An arginine near the end of a helix marks the binding site on this target, a DUF4406 domain-containing protein. The binder is an antibody Fv. All structures and binding outcomes here come from computation, not from measurement.

Target sequence: MKGTIAYIAGPITGRLETYEQEFAAAAAHLKGLGAVVLNPAMLPIGLKSHQSYMNICLPMLREAEAIVMLPGWQDSKGAQMELDEARRIGMPVWHFIHHPPHGAAPTLEVMHHGQ

Starting design: VH: QVQLQQSGPGLVKPSGTLSLTCAVSGASISDDYYWSWVRQSPGRGLEWIGGIFSTGNADYSPSLKSRVTMSVDQPKNQFSLHLTSVTAADTAVYYCARLTRKSSYWGQGTLVTVSS VL: DIQLTQSPSSLSVSVGDRVTITCRASQAIDTGLAWYQQKPGKAPKLLLYAAYKLQSGVPSRFSGSGSGTDFTLTISSLQPEDFATYYCQHYFGGYFFGGGTKVEIK

Backbone model:
């Protein structure tokens, strides 16, 4: 991850009480690995539509060199759309694979595309 | 290295269905890949028809969306194109391809002629 | 939908000429543009990506520039093997090509 521009994708809707902390924890972990982090959780939640949110986030994602999926991404339409975009354009995909025992750090693992 | 081999008939009657298959070697379709069909005619140049994820979900060009379907056959490591209600305007060289923002791999091309 | 408009549609040129081809996007695509070269009977070949980055093995006489909506492919001194059709392409929501520019011998 050193010097890699990484975009974080994960659930926001349905996790309004915790998502900022979850994204921030992932961002801190990736920064500790030397990544430059693009964190979409910094966007305001007051946007009028899902499409408005995606109109900002997809361009931001396209500036990244890798996408990093948070646990629970399978339940998020936005995260699924971002993962589809990453796969479509051939962007490497990483996962925080596991919700560890309470209080433990998540594990980062590559869901590999050949480069 | 990824290699793409096309098969399918080169002659289709008007109002019929154009069907082509692309066999992939050197990579597995079941991995996190996205596979495309592109066609080319003298009057239209290169035209992306659509792409399909290894899961079977597909994106289609808006101009062809009503007439096109794609599918993946993971056991055979193949993906396919079906274009219905063809006319002479669908006469083109059809390519399967693996396209990314930084690379491209192409099949050999298949001339498909729509004629009585 | 982001449309790509190439100009000119064709060029008649001589070996050694400087060739310039333009591509305009209907909406900003930053540097999200590629250039392809295609010779008769062959599949297209990726030449440049990210507007200006050369693929491995592509001669340095090819260069690209632009960001946003206006992009240029330049061949500084045309060689015999450069007579071909050139396409721009963007990858936003799919893989969409410009109309092509045929570079022909004068």
């Amino acid at each position: 991850m050193k010097g890699t521009i990484a975009y974080i994708a994960g659930p926001i809707t349905g996790r309004l009480e915790t998502y900022e902390q979850e994204f921030a924890a992932a961002a801190a972990h990736l920064k500790g690995l030397g990544a430059v982090v693009l964190n979409p959780a910094m966007l305001p939640i007051g946007l009028k539509s899902h499409q408005s949110y995606m109109n900002i986030c997809l361009p931001m994602l396209r500036e990244a060199e890798a996408i990093v999926m948070l646990p629970g991404w399978q339940d998020s339409k936005g995260a699924q759309m971002e993962l589809d975009e990453a796969r479509r354009i051939g962007m490497p995909v990483w996962h925080f694979i596991h919700h560890p025992p309470h209080g433990a750090a998540p594990t980062l693992e590559v869901m590999h595309h050949g480069q | 290295q990824v290699q793409l081999q096309q098969s399918g008939p080169g002659l289709v009657k008007p109002s019929g269905t154009l069907s082509l298959t692309c066999a992939v070697s050197g990579a597995s379709i079941s991995d996190d890949y996205y596979w495309s069909w592109v066609r080319q005619s003298p009057g239209r140049g290169l035209e992306w028809i659509g792409g399909i994820f290894s899961t079977g979900n597909a994106d289609y060009s808006p101009s062809l969306k009503s007439r096109v379907t794609m599918s993946v056959d993971q056991p055979k490591n193949q993906f396919s194109l079906h274009l219905t209600s063809v006319t002479a305007a669908d006469t083109a060289v059809y390519y399967c391809a693996r396209l990314t923002r930084k690379s491209s791999y192409w099949g050999q091309g298949t001339l498909v002629t729509v004629s009585s | 939908d982001i449309q790509l408009t190439q100009s000119p549609s064709s060029l008649s040129v001589s070996v050694g000429d400087r060739v310039t081809i333009t591509c305009r996007a209907s909406q900003a695509i930053d540097t999200g543009l590629a250039w392809y070269q295609q010779k008769p009977g062959k599949a297209p070949k990726l030449l440049l990506y990210a507007a200006y980055k050369l693929q491995s093995g592509v001669p340095s006489r090819f260069s690209g520039s632009g960001s946003g909506t206006d992009f240029t492919l330049t061949i500084s001194s045309l060689q015999p093997e450069d007579f071909a059709t050139y396409y721009c392409q963007h990858y936003f929501g799919g893989y969409f090509f410009g109309g092509g520019t045929k570079v022909e011998i004068k």

HC and LC mark the binder's heavy and light chains, each numbered sequentially, and other residues belong to the target. Initially, that arginine, Arg88, meets HC Tyr34, Phe53 and Asp59 and LC Tyr95. Each variant is built on and compared with the incumbent, the best design so far.

## Variant 1

Is HC Leu99→Ala with LC Lys53→Pro, Phe92→Tyr and Tyr95→Thr a predicted improvement or regression? A large regression.

No reliable pose emerges. LC Tyr95 hydrogen-bonds to the Arg88 backbone in the incumbent, and threonine may be too short to reach. The other substitutions could contribute too, since LC Phe92 rests against Arg62 and HC Leu99 grazes Arg88.

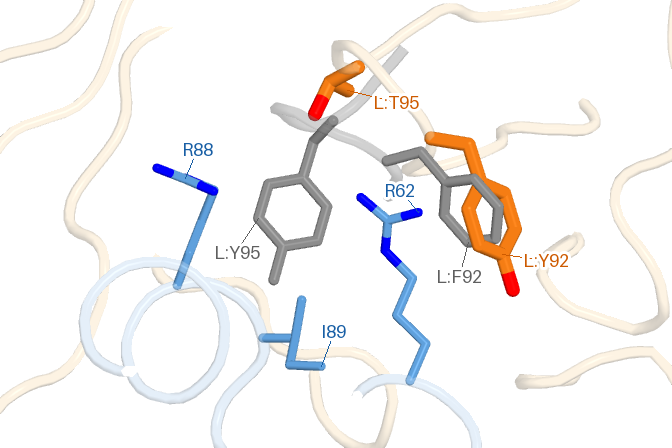
LC Phe92→Tyr and Tyr95→Thr near Arg62, Arg88 and Ile89, overlaid on the earlier pose, with old side chains gray, new ones orange and target residues blue. Dashes in these pictures mark polar contacts in a single prediction; the text follows the consensus of the predictions, so the two can differ.

## Variant 2

Would the binder be expected to bind better or worse after HC Asp59→Gln and LC Phe92→Tyr? Much worse.

The pose is again uncertain. Glutamine lacks the charge behind HC Asp59's salt bridge to Arg88, but LC Phe92→Tyr, beside Arg62, appears in both variants so far and is equally suspect.

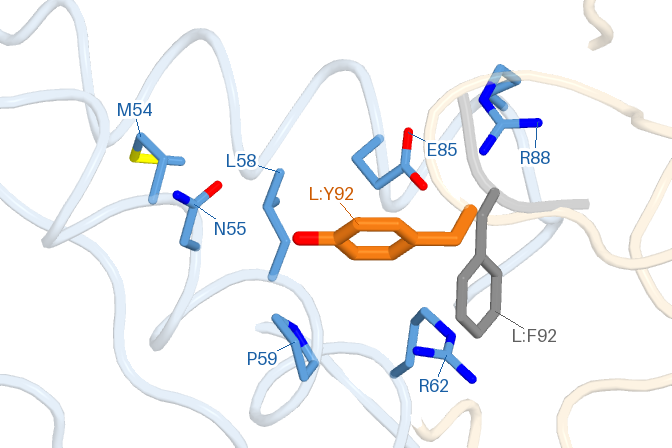
LC Phe92→Tyr with Arg62, Glu85 and Arg88.

## Variant 3

True or false: HC Ser103→Asn with LC Asp30→Asn changes predicted binding very little. False; it improves greatly.

LC Asp30 sits near the like-charged Glu63, whereas neutral asparagine lies against it and forms a hydrogen bond. Relieved repulsion is the likely explanation, as HC position 103 makes no lasting contact either way, though neither substitution is tested alone. Both enter the incumbent.

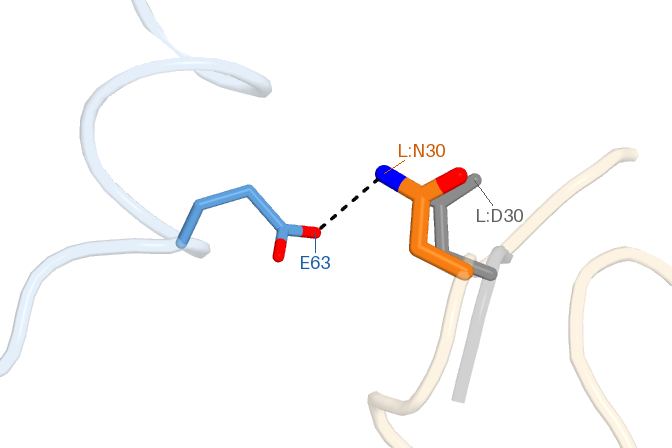
LC Asp30→Asn beside Glu63.

## Variant 4

Does HC Tyr33→Leu with LC Gly32→Tyr reduce predicted binding? Yes, sharply.

HC position 33 loses its contact with His113, LC Tyr32 newly presses on Arg62, and the pose shifts. A ring replacing glycine may need more room than this design offers.

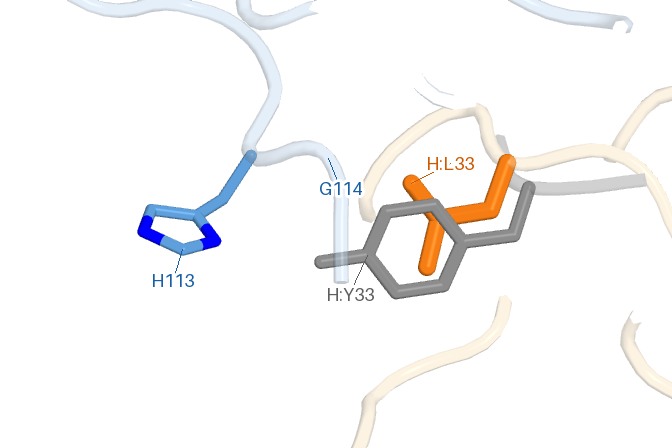
HC Tyr33→Leu near His113 and Gly114.

## Variant 5

In modelled binding, is HC Lys102→Tyr with LC Gly32→Tyr a step forward or back? A long step back.

Neither original residue touches the target consistently, yet the variant has no dependable pose. The recurrence of LC Tyr32 suggests that it fits poorly in this incumbent.

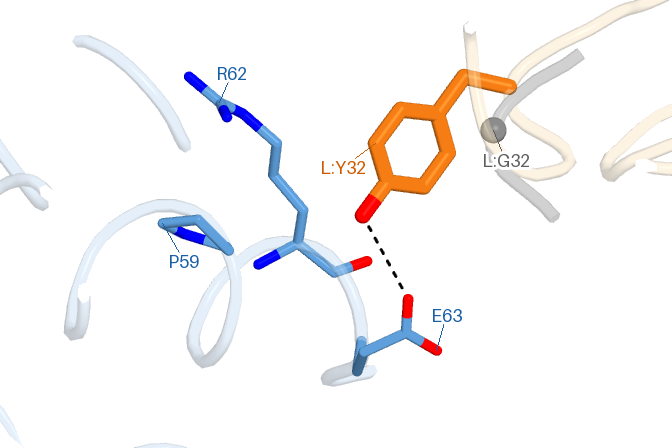
LC Gly32→Tyr near Pro59, Arg62 and Glu63.

## Variant 6

Should binding be better or worse after HC Lys102→Tyr and LC Thr31→Pro? Neither; it is predicted to be similar.

Both positions gain contact: HC Tyr102 lies on loop residues Gly90 and Pro92, and LC Pro31 brushes Arg62. Added contact need not help, and the incumbent stays. HC Tyr102 appears tolerable, which points further to LC Tyr32 in variant 5.

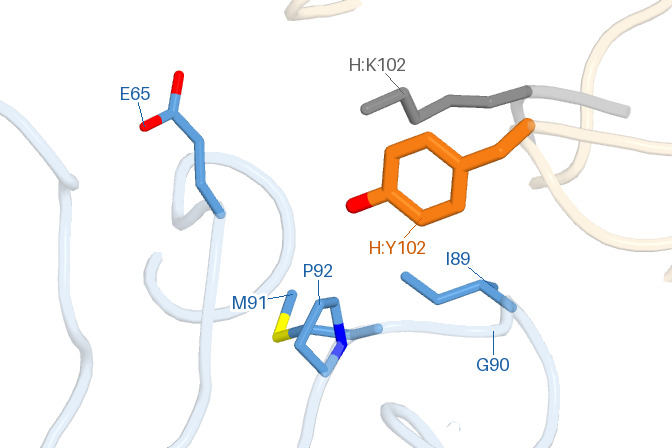
HC Lys102→Tyr beside Gly90, Met91 and Pro92.

## Variant 7

True or false: HC Tyr33→Leu and Lys102→Tyr with LC Thr31→Pro and Phe92→Leu leave computed binding nearly unchanged. False; it improves.

The pose shifts. HC Tyr102 covers Gly90, LC Pro31 and Leu92 sit against Arg62, and LC Tyr91 and Gly94 gain backbone hydrogen bonds with Arg88. The His113 contact and HC Asp59's salt bridge disappear. Only the leucines distinguish this from variant 6, so one or both may permit a better fit. All four substitutions carry forward.

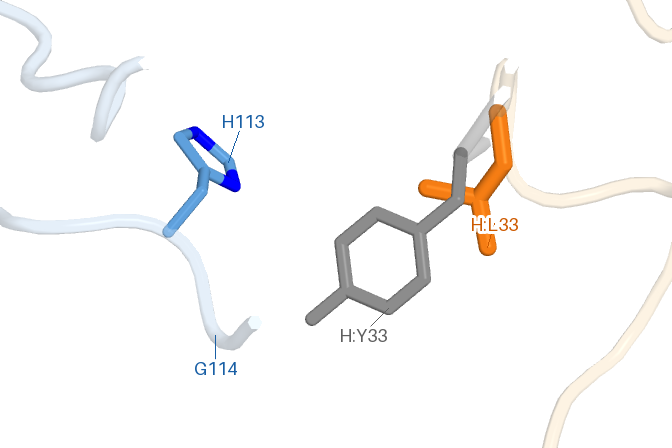
HC Tyr33→Leu alongside His113 and Gly114.

## Variant 8

Are HC Arg101→His and LC Asn30→Leu predicted to weaken binding? Yes, greatly.

No convincing pose remains. In the incumbent, HC Arg101, in CDR-H3, hydrogen-bonds to the backbones of Arg62 and Ala64, and lies against Ile89, bonding backbone to backbone. Histidine probably cannot match that reach. LC Asn30 only skims Glu63, but leucine there cannot be cleared of blame.

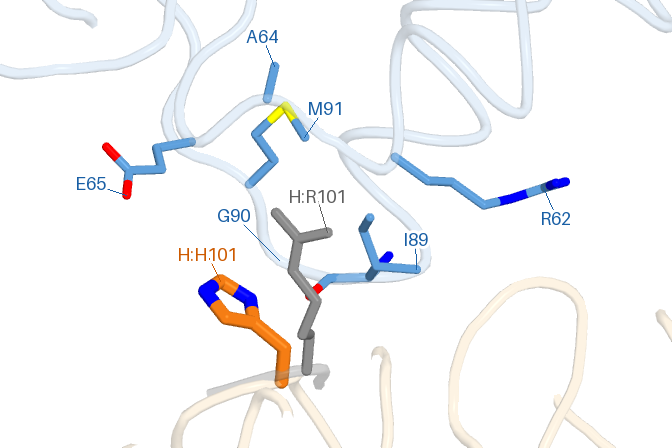
HC Arg101→His near Arg62, Ala64 and Ile89, overlaid on the earlier pose.

## Variant 9

Do HC Phe53→Thr, Leu99→Ser and Tyr102→Phe with LC Tyr91→Phe make a predicted improvement or regression? A major regression.

The model cannot place this variant with confidence. It removes the HC Phe53 ring from Asp84 and Arg88, shrinks HC Leu99 beside Arg88, and strips hydroxyls from the tyrosines on Gly90 and Ile89. Lost packing is plausible, but the causes cannot be separated.

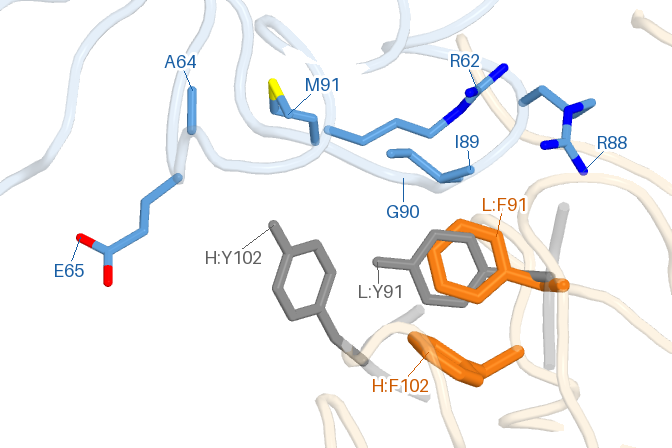
LC Tyr91→Phe and HC Tyr102→Phe near Arg88, Ile89 and Gly90, overlaid on the earlier pose.

## Variant 10

Is binding expected to be better or worse after LC Gly32→Tyr and Leu92→Gln? Better.

Both new residues touch Arg62 only lightly, and LC Tyr32 also grazes Ala64 and Glu65. HC Asp59 regains its salt bridge, HC Tyr102 reaches Pro92, and LC Asn30 hydrogen-bonds to the Arg62 backbone. LC Pro31's packing and the backbone bonds gained in variant 7 are lost.

Both substitutions join the incumbent. Unlike in variants 4 and 5, LC Tyr32 now has a proline neighbor and no phenylalanine at LC position 92, which may give it room.

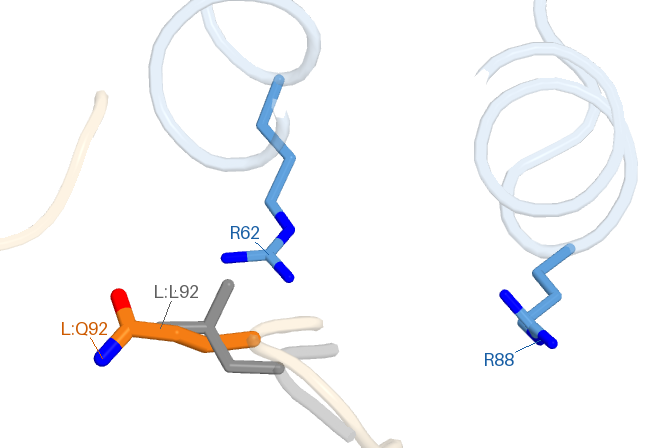
LC Leu92→Gln with Arg62 and Arg88.

## Variant 11

True or false: HC Asp32→Leu with LC Tyr32→Thr makes little difference to predicted binding. False; it deteriorates.

Leucine still touches Arg87 but cannot keep aspartate's salt bridge, while LC Thr32 settles on Arg62. HC Asp59's bridge and the hydrogen bonds from LC Asn30 to Arg62 and LC Tyr91 to Glu85 also go. New contacts, including a bridge from LC Lys53 to Glu65, apparently do not compensate.

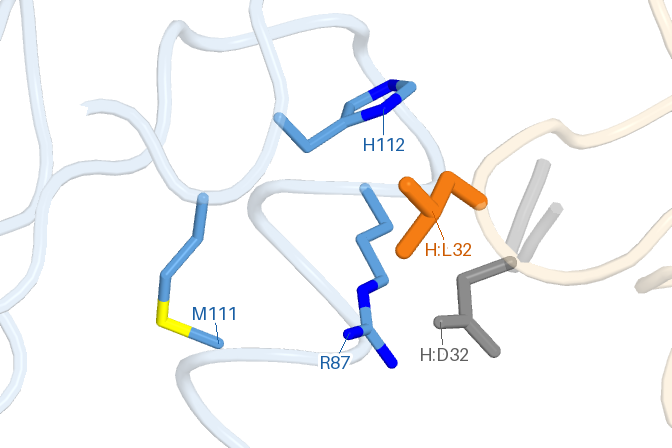
HC Asp32→Leu near Arg87, Met111 and His112.

## Variant 12

Does HC Phe53→Ser with LC Gly93→Pro lower modelled binding? Yes, substantially.

HC Phe53, in CDR-H2, spans Asp84, Arg87 and Arg88; serine holds none of them. LC Pro93 loses glycine's faint contacts with Arg62 and Glu85, and LC Tyr91 releases Glu85. The helix face probably needs a broad ring, although proline may also distort CDR-L3.

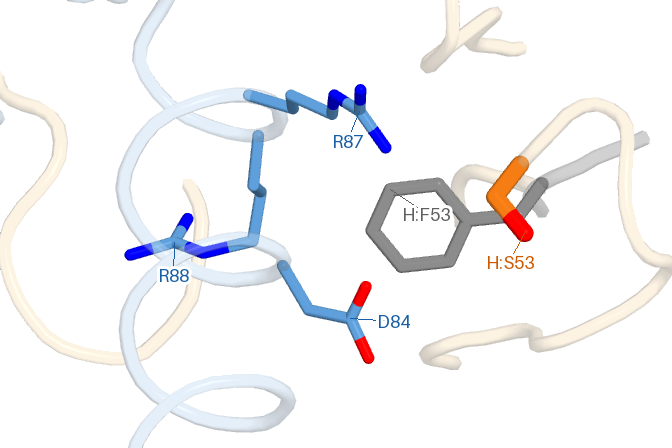
HC Phe53→Ser facing Asp84, Arg87 and Arg88.

## Variant 13

Is LC Tyr91→Arg with LC Gly93→Ala a computed gain or loss? A large loss.

LC Tyr91 nestles among Arg62, Glu85, Arg88 and Ile89, hydrogen-bonding to Glu85. Arginine makes only a bond to the Arg88 backbone, and its charge may be unwelcome between target arginines. LC Ala93 loses glycine's light contacts, and HC Tyr102 leaves Gly90.

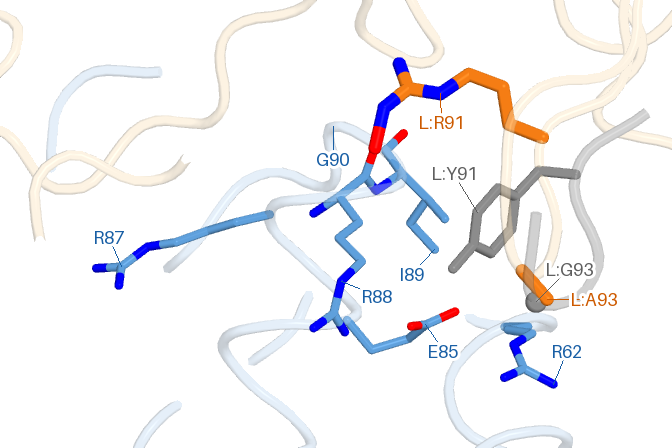
LC Tyr91→Arg and Gly93→Ala near Arg62, Glu85, Arg88 and Ile89.

## Variant 14

Would HC Phe53→Tyr and LC Tyr32→His make predicted binding better or worse? Worse.

HC Tyr53 hydrogen-bonds to the Asp84 backbone but leaves Arg87, and LC His32 bonds to Glu63. The backbone bonds of variant 7 return, while HC Asp59's bridge, the Pro92 contact and LC Asn30's bond vanish. With such mixed changes, the contacts do not clearly explain the decline.

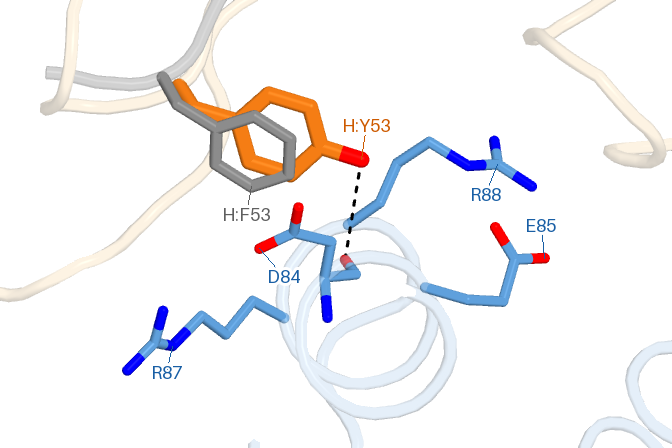
HC Phe53→Tyr beside Asp84, Arg87 and Arg88.

## Variant 15

True or false: HC Tyr34→His with HC Thr100→Asp hardly alters expected binding. False; it falls steeply.

HC His34 still meets Arg88, but with a smaller ring. HC Asp100 keeps Gly90 and loses threonine's contact with Ile89, while HC Tyr102 slips off Gly90. A charge probably suits this nonpolar patch poorly, though the histidine may share responsibility.

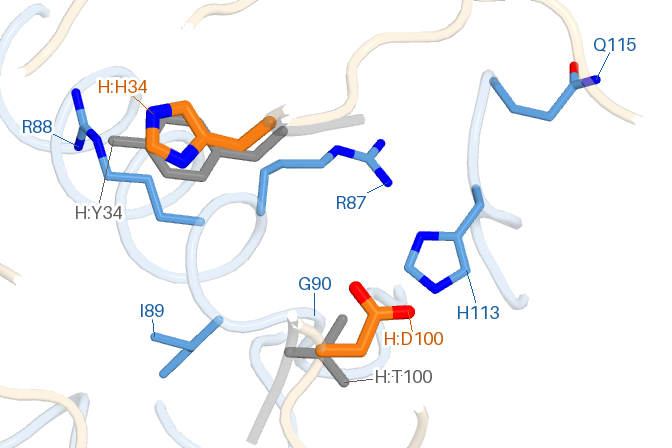
HC Thr100→Asp and Tyr34→His near Arg88, Ile89 and Gly90.

## Variant 16

Does HC Tyr34→Arg with HC Asp59→Ala reduce predicted binding? Yes, severely.

No trustworthy pose results. Arg88 loses both an aromatic neighbor and its salt-bridge partner, and the added positive charge probably repels it.

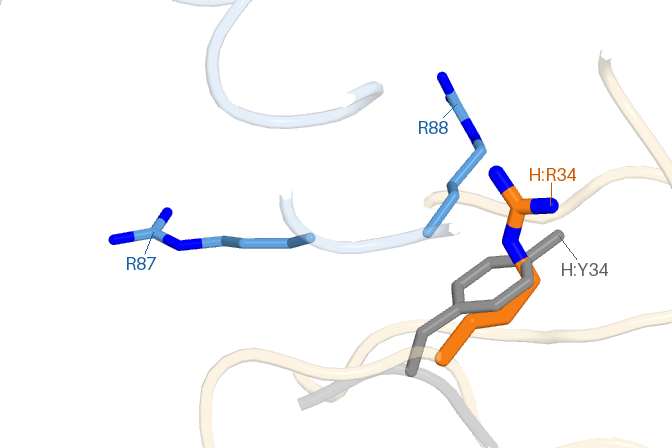
HC Tyr34→Arg near Arg87 and Arg88, overlaid on the earlier pose.

## What the target favors

Variant 10 is the overall best, with a confidently modelled interface and far better predicted binding than the start. It carries HC Leu33, Tyr102 and Asn103 and LC Asn30, Pro31, Tyr32 and Gln92.

Final design: VH: QVQLQQSGPGLVKPSGTLSLTCAVSGASISDDLYWSWVRQSPGRGLEWIGGIFSTGNADYSPSLKSRVTMSVDQPKNQFSLHLTSVTAADTAVYYCARLTRYNSYWGQGTLVTVSS VL: DIQLTQSPSSLSVSVGDRVTITCRASQAINPYLAWYQQKPGKAPKLLLYAAYKLQSGVPSRFSGSGSGTDFTLTISSLQPEDFATYYCQHYQGGYFFGGGTKVEIK

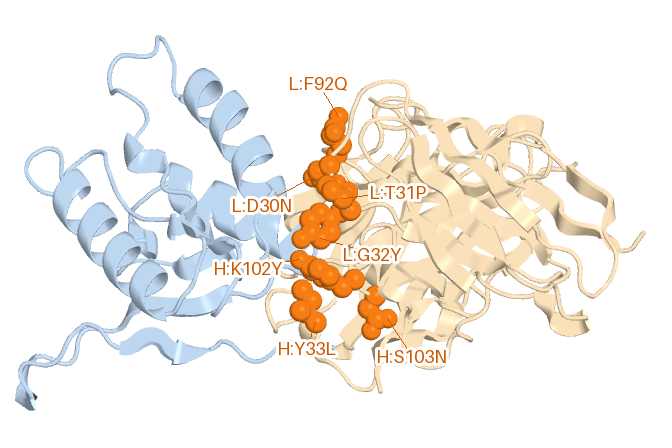
The final complex, with the target pale blue, the binder pale orange and changed side chains as orange spheres.

The predictions favor aromatic rings around Arg88, from HC Tyr34 and Phe53 and LC Tyr91 and Tyr95. They favor acids at HC positions 32 and 59, facing Arg87 and Arg88, although the latter bridge is not indispensable. In CDR-H3, they favor uncharged HC Thr100 and Tyr102 along Ile89, Gly90 and Pro92, and the long HC Arg101 reaching the backbones of Arg62 and Ala64.

Near Arg62 and Glu63, neutral, polar LC Asn30 is preferred, while LC Tyr32 appears to depend on its surroundings. Since substitutions always come in groups, the cautions are inferences: avoid like charges facing Glu63 or Arg88, smaller replacements for the central rings, an acid beside Ile89, and replacing LC Gly93.